# Designing a minibinder against a WbuC cupin domain

The target is the cupin fold metalloprotein WbuC (a cupin domain-containing protein) from Rhodospirillales.

Target sequence: MKRITGDALDALSQAAAGRPRLRANWDIHAGATDPVQRFCNAIEPGSYIRPHRHGEAGKWELSIALKGRVVLVLFTPEGVLSERIVLSAGGPTFGIETAPGTWHSFAGLEPGSVLFELKPGPYDPAADKDFAAWAPSEGDPRCSLFEAWFRTGAIGSEPPSM

Starting binder sequence: QIIVDVEQPFTKAGQEKMRKLQKEGKAPEYVLESYLDAGDRVAYQQGLLGAYLRSAELKEDEKGNLYVKMRLVEAPSQ

Backbone model:
């Protein structure tokens, strides 16, 4: 039995804040072969999540805000920002499910933000993501511009600095 | 230092994707980036909160199956 407590989530957020990628994942499922992958994802402000999609058939993704606020951003395949949805533990939108093949990313809007995520297994990192070619790899100097664009970019805008 | 050998890609889809990228000469950087989240999960799961993924190398076993050798390292104290 695993209890998802406020203290456990605070510890997860503290761990995330101390890591170079500003994220920490706490897996509730037993392992990568579990048919239902489910985990807490602490996302601190400034964490760059490369825009991606889950290309395998049937790979939906449900995200629910447990603490703080995280924005979900959607993109066209060409990188036009098409939608921004704030997921907030205080509401009004607590969570969202994205269809398979949806180009998206997330950005943390305040310290201590945590999503609870569910998606079909198995989890195989080699197959999990198609990365967007128009978005930088982690470590690129432009990543901070993209992360800021996820948080505040206008609907219909194109990626920063080509 | 912690070295974790993972039998990855372990799905047919993952094997096929990595072999395609290998043939196209794109596998090294894609492998590392694909495994950053997995490295963070291993670090957290094992209580190694300061550890991070330093490298992810695509390798082939004696049967011809691909796997990834992940090296997690702990940052020294400041």
């Amino acid at each position: 039995m695993k209890r998802i407590t406020g203290d456990a989530l605070d510890a997860l957020s503290q761990a995330a804040a101390g890591r170079p990628r500003l994220r920490a994942n706490w897996d509730i499922h037993a392992g990568a072969t579990d048919p239902v992958q489910r985990f807490c994802n602490a996302i601190e402000p400034g964490s760059y999540i490369r825009p991606h999609r889950h290309g395998e058939a049937g790979k939906w993704e449900l995200s629910i805000a447990l603490k703080g606020r995280v924005v979900l951003v959607l993109f066209t395949p060409e990188g036009v920002l098409s939608e921004r949805i704030v997921l907030s533990a205080g509401g009004p939108t607590f969570g969202i499910e994205t269809a398979p093949g949806t180009w998206h990313s997330f950005a943390g809007l305040e310290p201590g933000s945590v999503l609870f995520e569910l998606k079909p297994g198995p989890y195989d990192p080699a197959a999990d993501k198609d990365f967007a070619a128009w978005a930088p790899s982690e470590g690129d100097p432009r990543c901070s511009l993209f992360e800021a664009w996820f948080r505040t970019g206008a609907i219909g805008s194109e990626p920063p600095s080509m | 230092q912690i070295i974790v050998d993972v039998e990855q890609p372990f799905t047919k889809a993952g094997q096929e994707k990595m072999r395609k990228l290998q043939k196209e000469g794109k596998a090294p950087e894609y492998v590392l980036e694909s495994y950053l989240d997995a490295g963070d999960r291993v670090a957290y799961q094992q209580g190694l909160l300061g550890a991070y993924l330093r490298s992810a190398e695509l390798k082939e076993d004696e049967k011809g199956n691909l796997y990834v050798k992940m090296r997690l390292v702990e940052a020294p104290s400041q």

All structures and binding effects here, however plausible, were computed and not measured.

## K17I + Y44F

The starting binder was the first baseline. Its K17, in helix 1, formed a salt bridge with target D130 and a hydrogen bond to the target K129 backbone. Y44, in helix 2, lay against target L12, A15 and W26.

Predicted binding was weaker. I17 touched only target A127, and F44 lost target A15. Isoleucine can make neither of lysine's polar bonds, which may explain part of the loss.

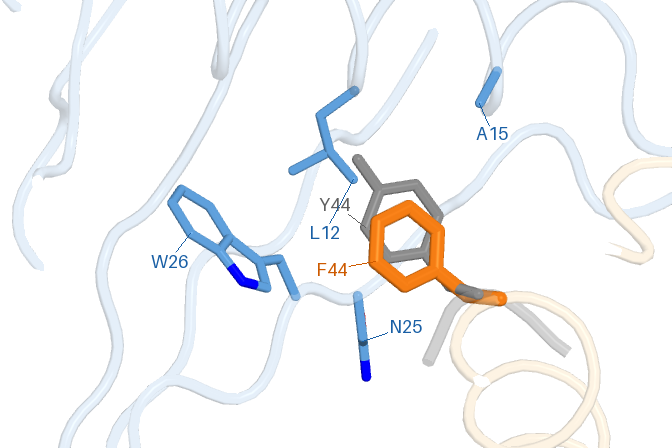
Y44F near target L12, A15 and W26, with the old side chain gray, the new one orange and target residues blue. Here and below, any dashes link polar atoms that lie close in one sampled model; only those that persist from model to model count as bonds in the text.

## Q8Y + E33F

Binder Q8, in strand 1, grazed target Y123 and P125. E33, in helix 2, paired with target R50, touched F131, and hydrogen-bonded to S137 and the E138 backbone.

The result was a predicted loss. Y8 rested on target P125, but F33 retained only contact with target S137. Losing the carboxylate's polar network probably outweighed any new packing.

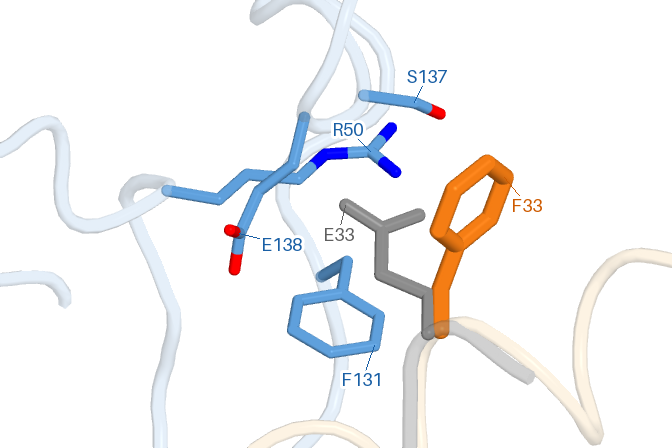
E33F near target R50, F131, S137 and E138.

## Y30R + A38G

In binder helix 2, Y30 touched target F131 and hydrogen-bonded to the K129 backbone, while A38 brushed target Y123 and P125.

This variant was predicted to destabilize the complex greatly. R30 still met target F131 but lacked the hydrogen bond, and binder E33 lost its bond to the target E138 backbone. Glycine may also have loosened the helix.

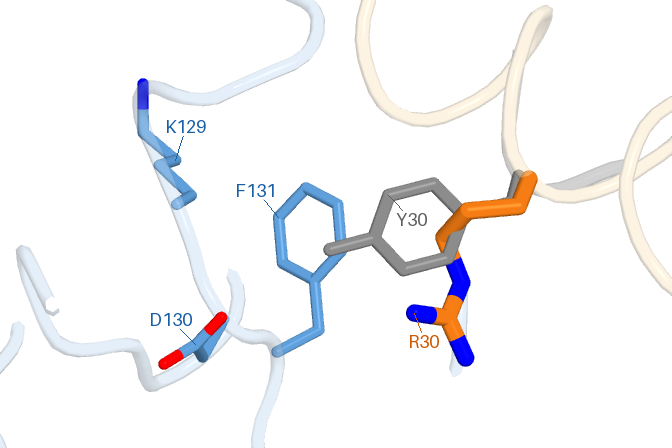
Y30R near target K129, D130 and F131.

## G14H + Y44V

Binder G14, in helix 1, sat at the edge of contact with target D124, A126 and A127. Y44 covered target L12, A15 and W26.

Predicted binding was much weaker. V44 reached only target A24, apparently too short to replace the ring. H14 met target D124, while binder T11 lost its hydrogen bonds to that aspartate, suggesting crowding.

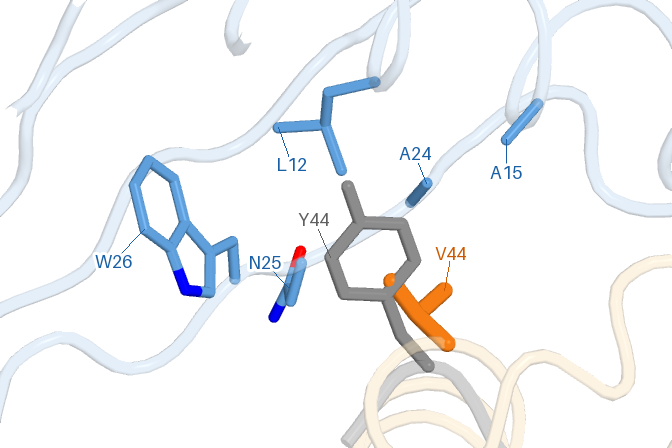
Y44V near target L12, A15, A24 and W26.

## Q8M + Y52R

Both binder residues were peripheral: Q8 skimmed target Y123 and P125, and Y52, in strand 2, skimmed target R19.

Predicted binding improved, and this variant became the baseline. M8 settled against target P125 and R52 against target P20. Long, flexible side chains can fit against proline rings, and these added contact without costing existing bonds. Their separate contributions are unknown.

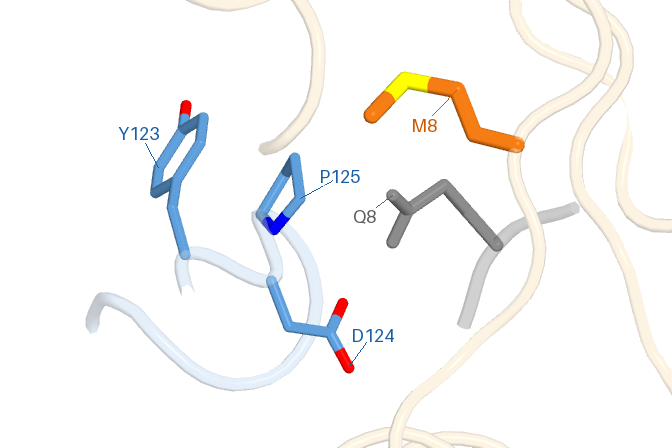
Q8M near target Y123, D124 and P125.

## S34W + Y35F + L36Q

Along binder helix 2, S34 lightly touched target P125 and F131, and Y35 lay on P125 and A126. L36 contacted target R21 and E138, its backbone hydrogen-bonding to R21.

A large predicted loss followed. W34 reached target A126 and F131, but F35 lost A126 and Q36 lost E138. The tryptophan may have displaced its neighbor instead of adding useful surface.

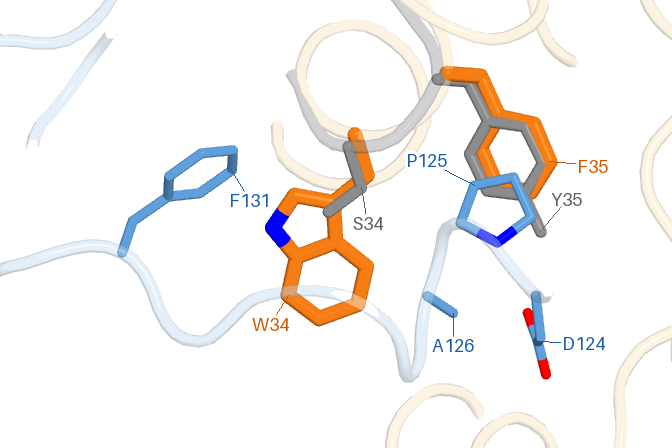
Y35F and S34W near target P125, A126 and F131.

## K17A + E33I

Binder K17 held target D130 and the K129 backbone, and E33 held target R50, S137 and the E138 backbone.

The variant was expected to be a far weaker binder, and it could not be placed reliably on the target. Neither new side chain can form salt bridges or hydrogen bonds, so the binder probably lost both anchors.

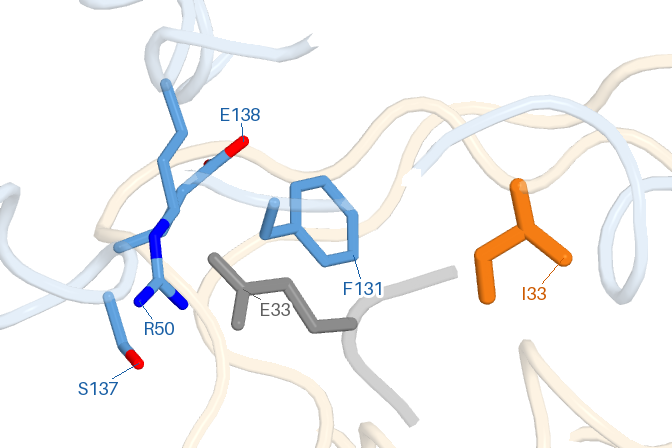
E33I, overlaid on the earlier design's pose, near target R50, F131, S137 and E138.

## A13M + K17M + S34Y

Binder A13, in helix 1, grazed target E56 and A127, and S34 grazed target P125 and F131. K17 paired with target D130.

Predicted binding fell sharply, with no dependable bound arrangement. Methionine approximates lysine's length without its charge, so the salt bridge could not survive. Added bulk at 13 and 34 may have contributed.

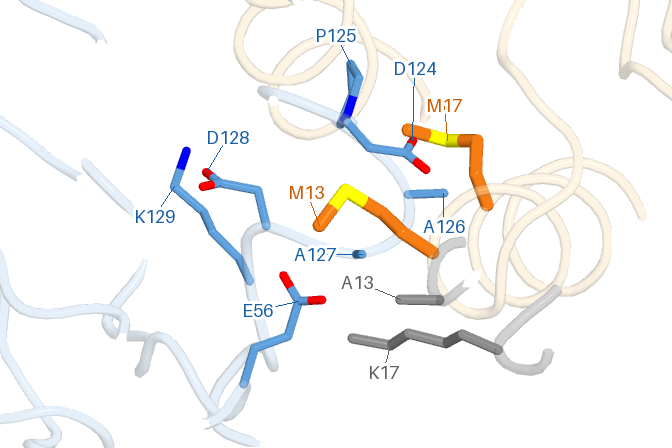
K17M and A13M, overlaid on the earlier design's pose, near target E56 and residues D124 to K129.

## G14K + L49F

Binder G14 lay close to target D124. L49, in a binder loop, touched target A15 and hydrogen-bonded to R19 through its backbone.

Predicted binding was greatly reduced. F49 preserved those contacts, and K14 gained a salt bridge with target D124. However, binder T11 lost its backbone hydrogen bond and packing with D124. A new charge pair seemingly came at the expense of an established fit.

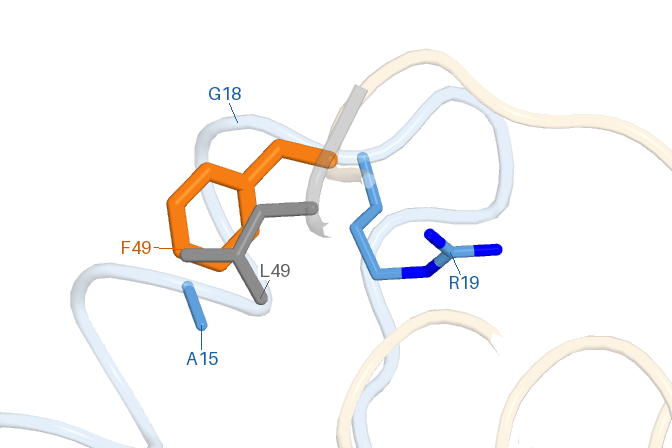
L49F near target A15, G18 and R19.

## Y35F + A38F + L48K

Binder Y35 rested on target P125 and A126, A38 brushed target Y123 and P125, and loop residue L48 brushed target R19.

The substitutions were predicted to destabilize the complex substantially. F35 kept its partners and F38 made fuller contact with its own, so packing there does not explain the result. K48 put a positive charge near target R19, whose backbone hydrogen-bond partner shifted from binder A51 to D40.

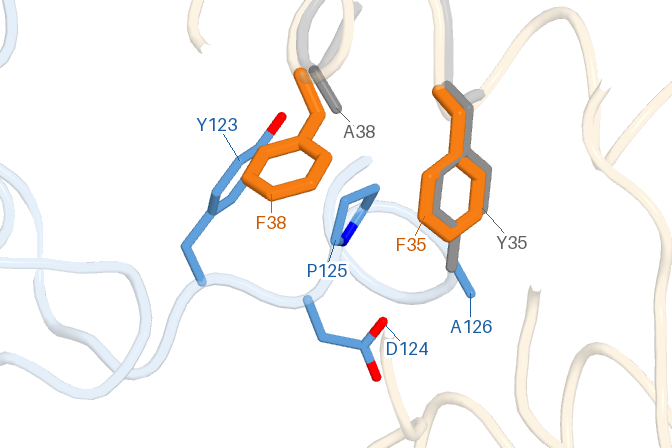
Y35F and A38F near target Y123, P125 and A126.

## G14R + R41N

Binder G14 bordered target D124. R41, in helix 2, lay against target N25, F39 and Y123 and formed a salt bridge with D27.

The predicted loss was large. N41, short and neutral, made only a hydrogen bond to target D27. R14 paired with target D124, but binder T11 lost its hydrogen bonds there, again suggesting competition for that aspartate.

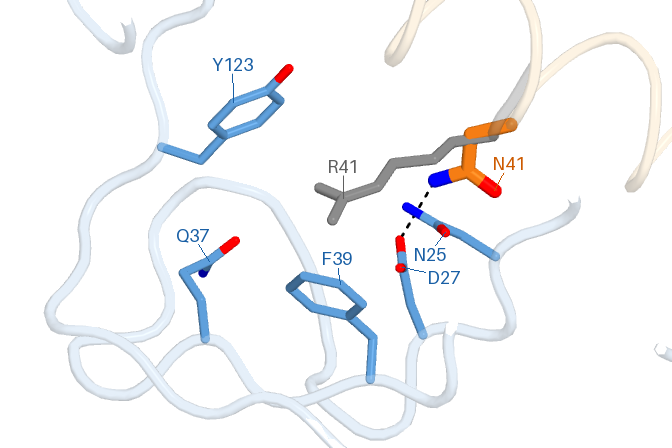
R41N near target N25, D27, F39 and Y123.

## S34A + Y44L + A75I

Binder S34 had slight contact with target P125 and F131, Y44 covered target L12, A15 and W26, and loop residue A75 had no consistent partner.

A much weaker binder was expected, and its position on the target was uncertain. As with phenylalanine and valine, hydrophobicity alone may have been insufficient to replace tyrosine at 44.

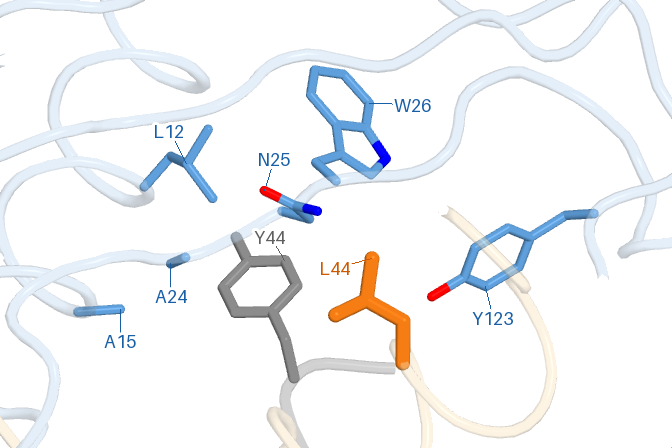
Y44L, overlaid on the earlier design's pose, near target L12, A15 and W26.

## T11S + K17R + L49P

Binder loop residue T11 touched target P122 and hydrogen-bonded to D124. K17 engaged target K129 and D130, and L49 engaged target A15 and R19.

Predicted binding was reduced. R17 kept lysine's bonds and added one to the target A126 backbone. S11 and P49 kept their hydrogen bonds but lost target P122 and A15, respectively, so diminished packing is a plausible cause.

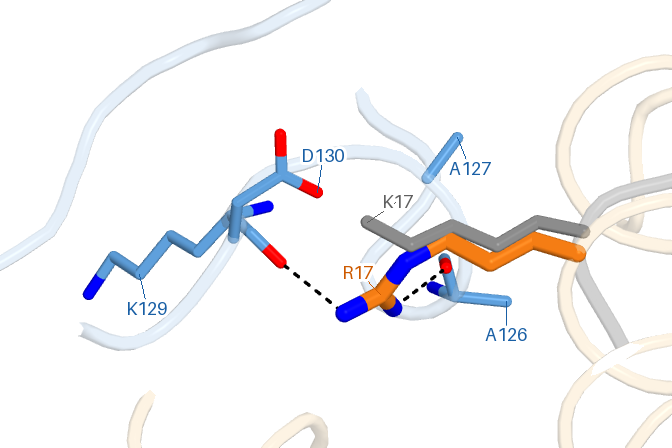
K17R near target A126, K129 and D130.

## E33D + A51E

Binder E33 linked target R50, F131, S137 and E138. The backbone of binder loop residue A51 hydrogen-bonded to target R19.

Predicted binding was far weaker. D33 kept the salt bridge but missed the target E138 backbone, probably because it is shorter. Both E51 and binder L49 lacked their backbone bonds to target R19, so a disturbed loop may have mattered as much.

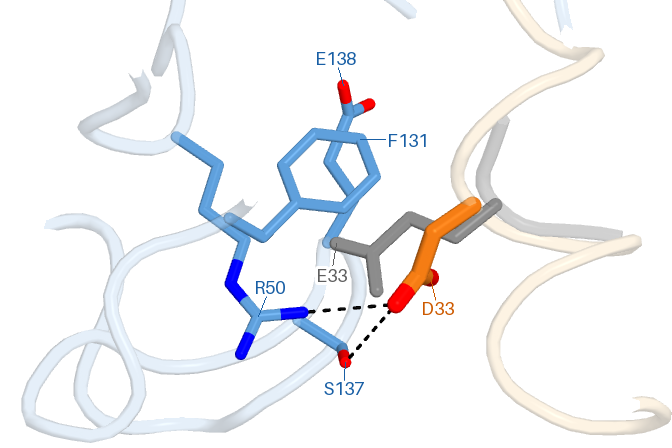
E33D near target R50, F131, S137 and E138.

## F10R + A13K + L36I

Binder loop residue F10 touched target A126, A13 grazed target E56 and A127, and L36 lay against target R21 and E138.

This gave a large predicted loss and no trustworthy model of the complex. The cause is unresolved, although arginine is a poor match for a nonpolar contact and beta-branched isoleucine suits helices less well than leucine.

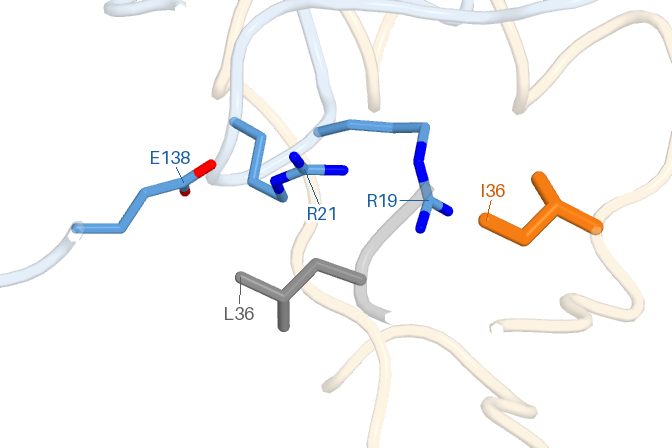
L36I, overlaid on the earlier design's pose, near target R19, R21 and E138.

## G14F + E33R + R52E

Binder G14 sat near target D124, E33 paired with target R50, and R52 rested on target P20.

Predicted binding dropped steeply, leaving the binding arrangement undetermined. Charge reversal at 33 would set an arginine against target R50, and a ring at 14 could crowd target D124. Either could account for the loss.

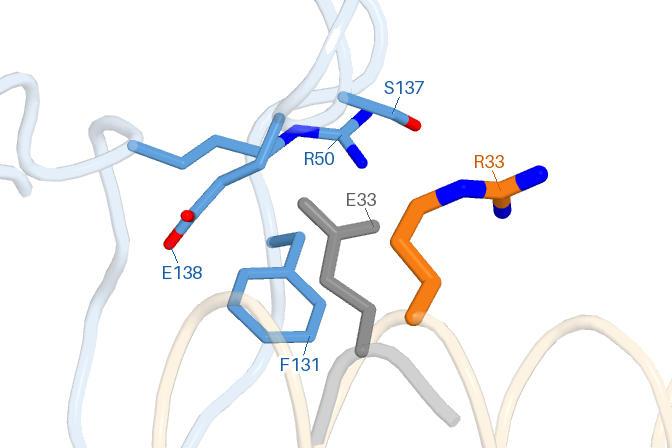
E33R, overlaid on the earlier design's pose, near target R50, F131, S137 and E138.

## F10M + K17R + R41K

Binder F10 touched target A126, and K17 bonded to target K129 and D130. R41 paired with target D27 amid N25, F39 and Y123.

The variant was predicted to stabilize the complex and became the baseline. M10 kept the A126 contact, and R17 added packing against target D130 to the existing bonds. K41 lost target F39 but kept its salt bridge, fitted against D27 and gained a hydrogen bond to N25.

Preserving both charges while adjusting their fit probably helped. No single substitution can be credited, and K17R had also appeared in a variant predicted to bind more weakly.

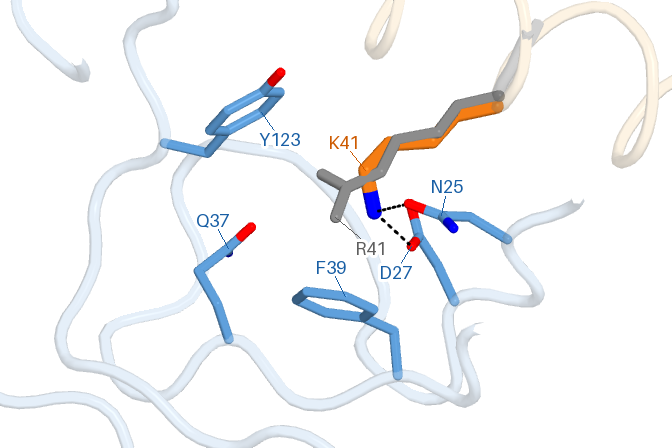
R41K near target N25, D27, F39 and Y123.

## A13V + Y30F

Binder A13 skimmed target E56 and A127. Y30 touched target A126 and F131 and hydrogen-bonded to the K129 backbone.

Predicted binding was greatly reduced. V13 met target E56, while F30 retained only target F131. Binder K41 and Y44 also lost packing contacts. Removing the tyrosine hydroxyl eliminated a hydrogen bond that may help seat helix 2.

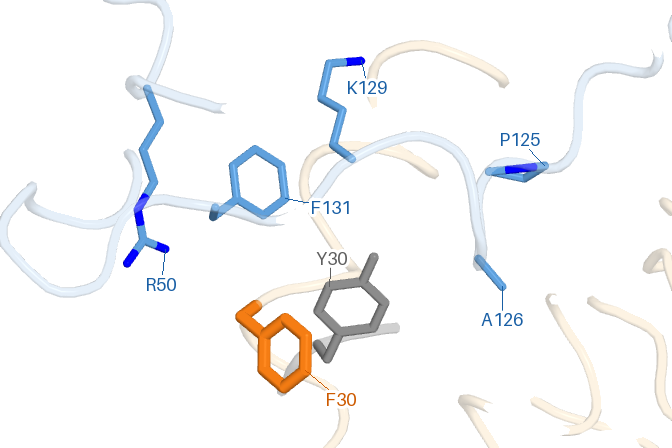
Y30F near target A126, K129 and F131.

## K12E + Y30F + G50D

Binder K12, in helix 1, had no persistent target contact, and loop residue G50 grazed target R19. Y30 bonded to the target K129 backbone.

The variant was expected to bind far more weakly, and no reliable placement emerged. The missing hydroxyl is again a candidate cause, though replacing glycine could also have strained the loop beside target R19.

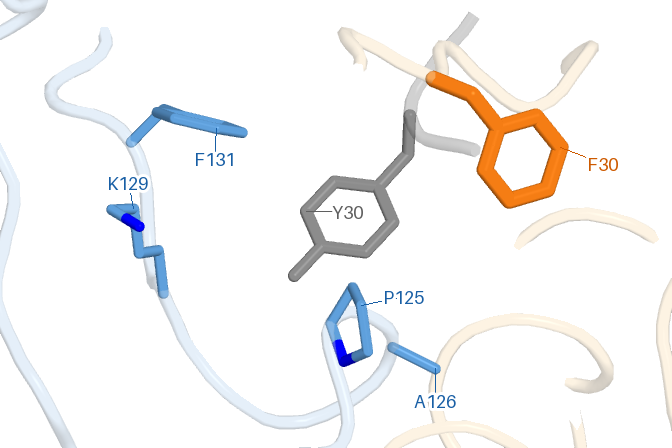
Y30F, overlaid on the earlier design's pose, near target A126, K129 and F131.

## What the target wants from a binder

The best design carried Q8M + F10M + K17R + R41K + Y52R, and its predicted binding was much stronger than the starting binder's, with a confidently modelled interface.

Final binder sequence: QIIVDVEMPMTKAGQERMRKLQKEGKAPEYVLESYLDAGDKVAYQQGLLGARLRSAELKEDEKGNLYVKMRLVEAPSQ

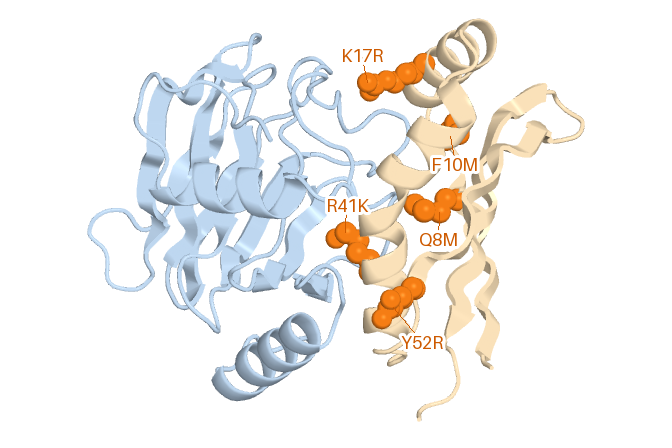
The final complex, with the target pale blue, the binder pale orange and side chains that differ from the start as orange spheres.

Substitutions always came in groups, so preferences at single positions are inferences. The predictions favor complementary charges with adequate reach: arginine or lysine at binder 17 and 41 for target D130 and D27, and glutamate at 33 for target R50 and its neighbors. Binder D37 and D40, never varied, paired with the basic patch of target R19, R21, R23 and K129.

They also favor tyrosine at binder 30 for the target K129 backbone, at 35 for target P125 and A126, and at 44 for target L12, A15 and W26. Methionines at 8 and 10 suited the same P125 and A126 surface. Binder T11 needed room to bond with target D124, which favored glycine at 14, and the loop from 49 to 51 did best with its backbone bonds to target R19 intact.

The predictions argue against removing or reversing the paired charges, replacing those tyrosines, or adding bulk at binder 13, 14, 34 and 38. New contacts accompanied a predicted gain only when the existing salt bridges and hydrogen bonds survived.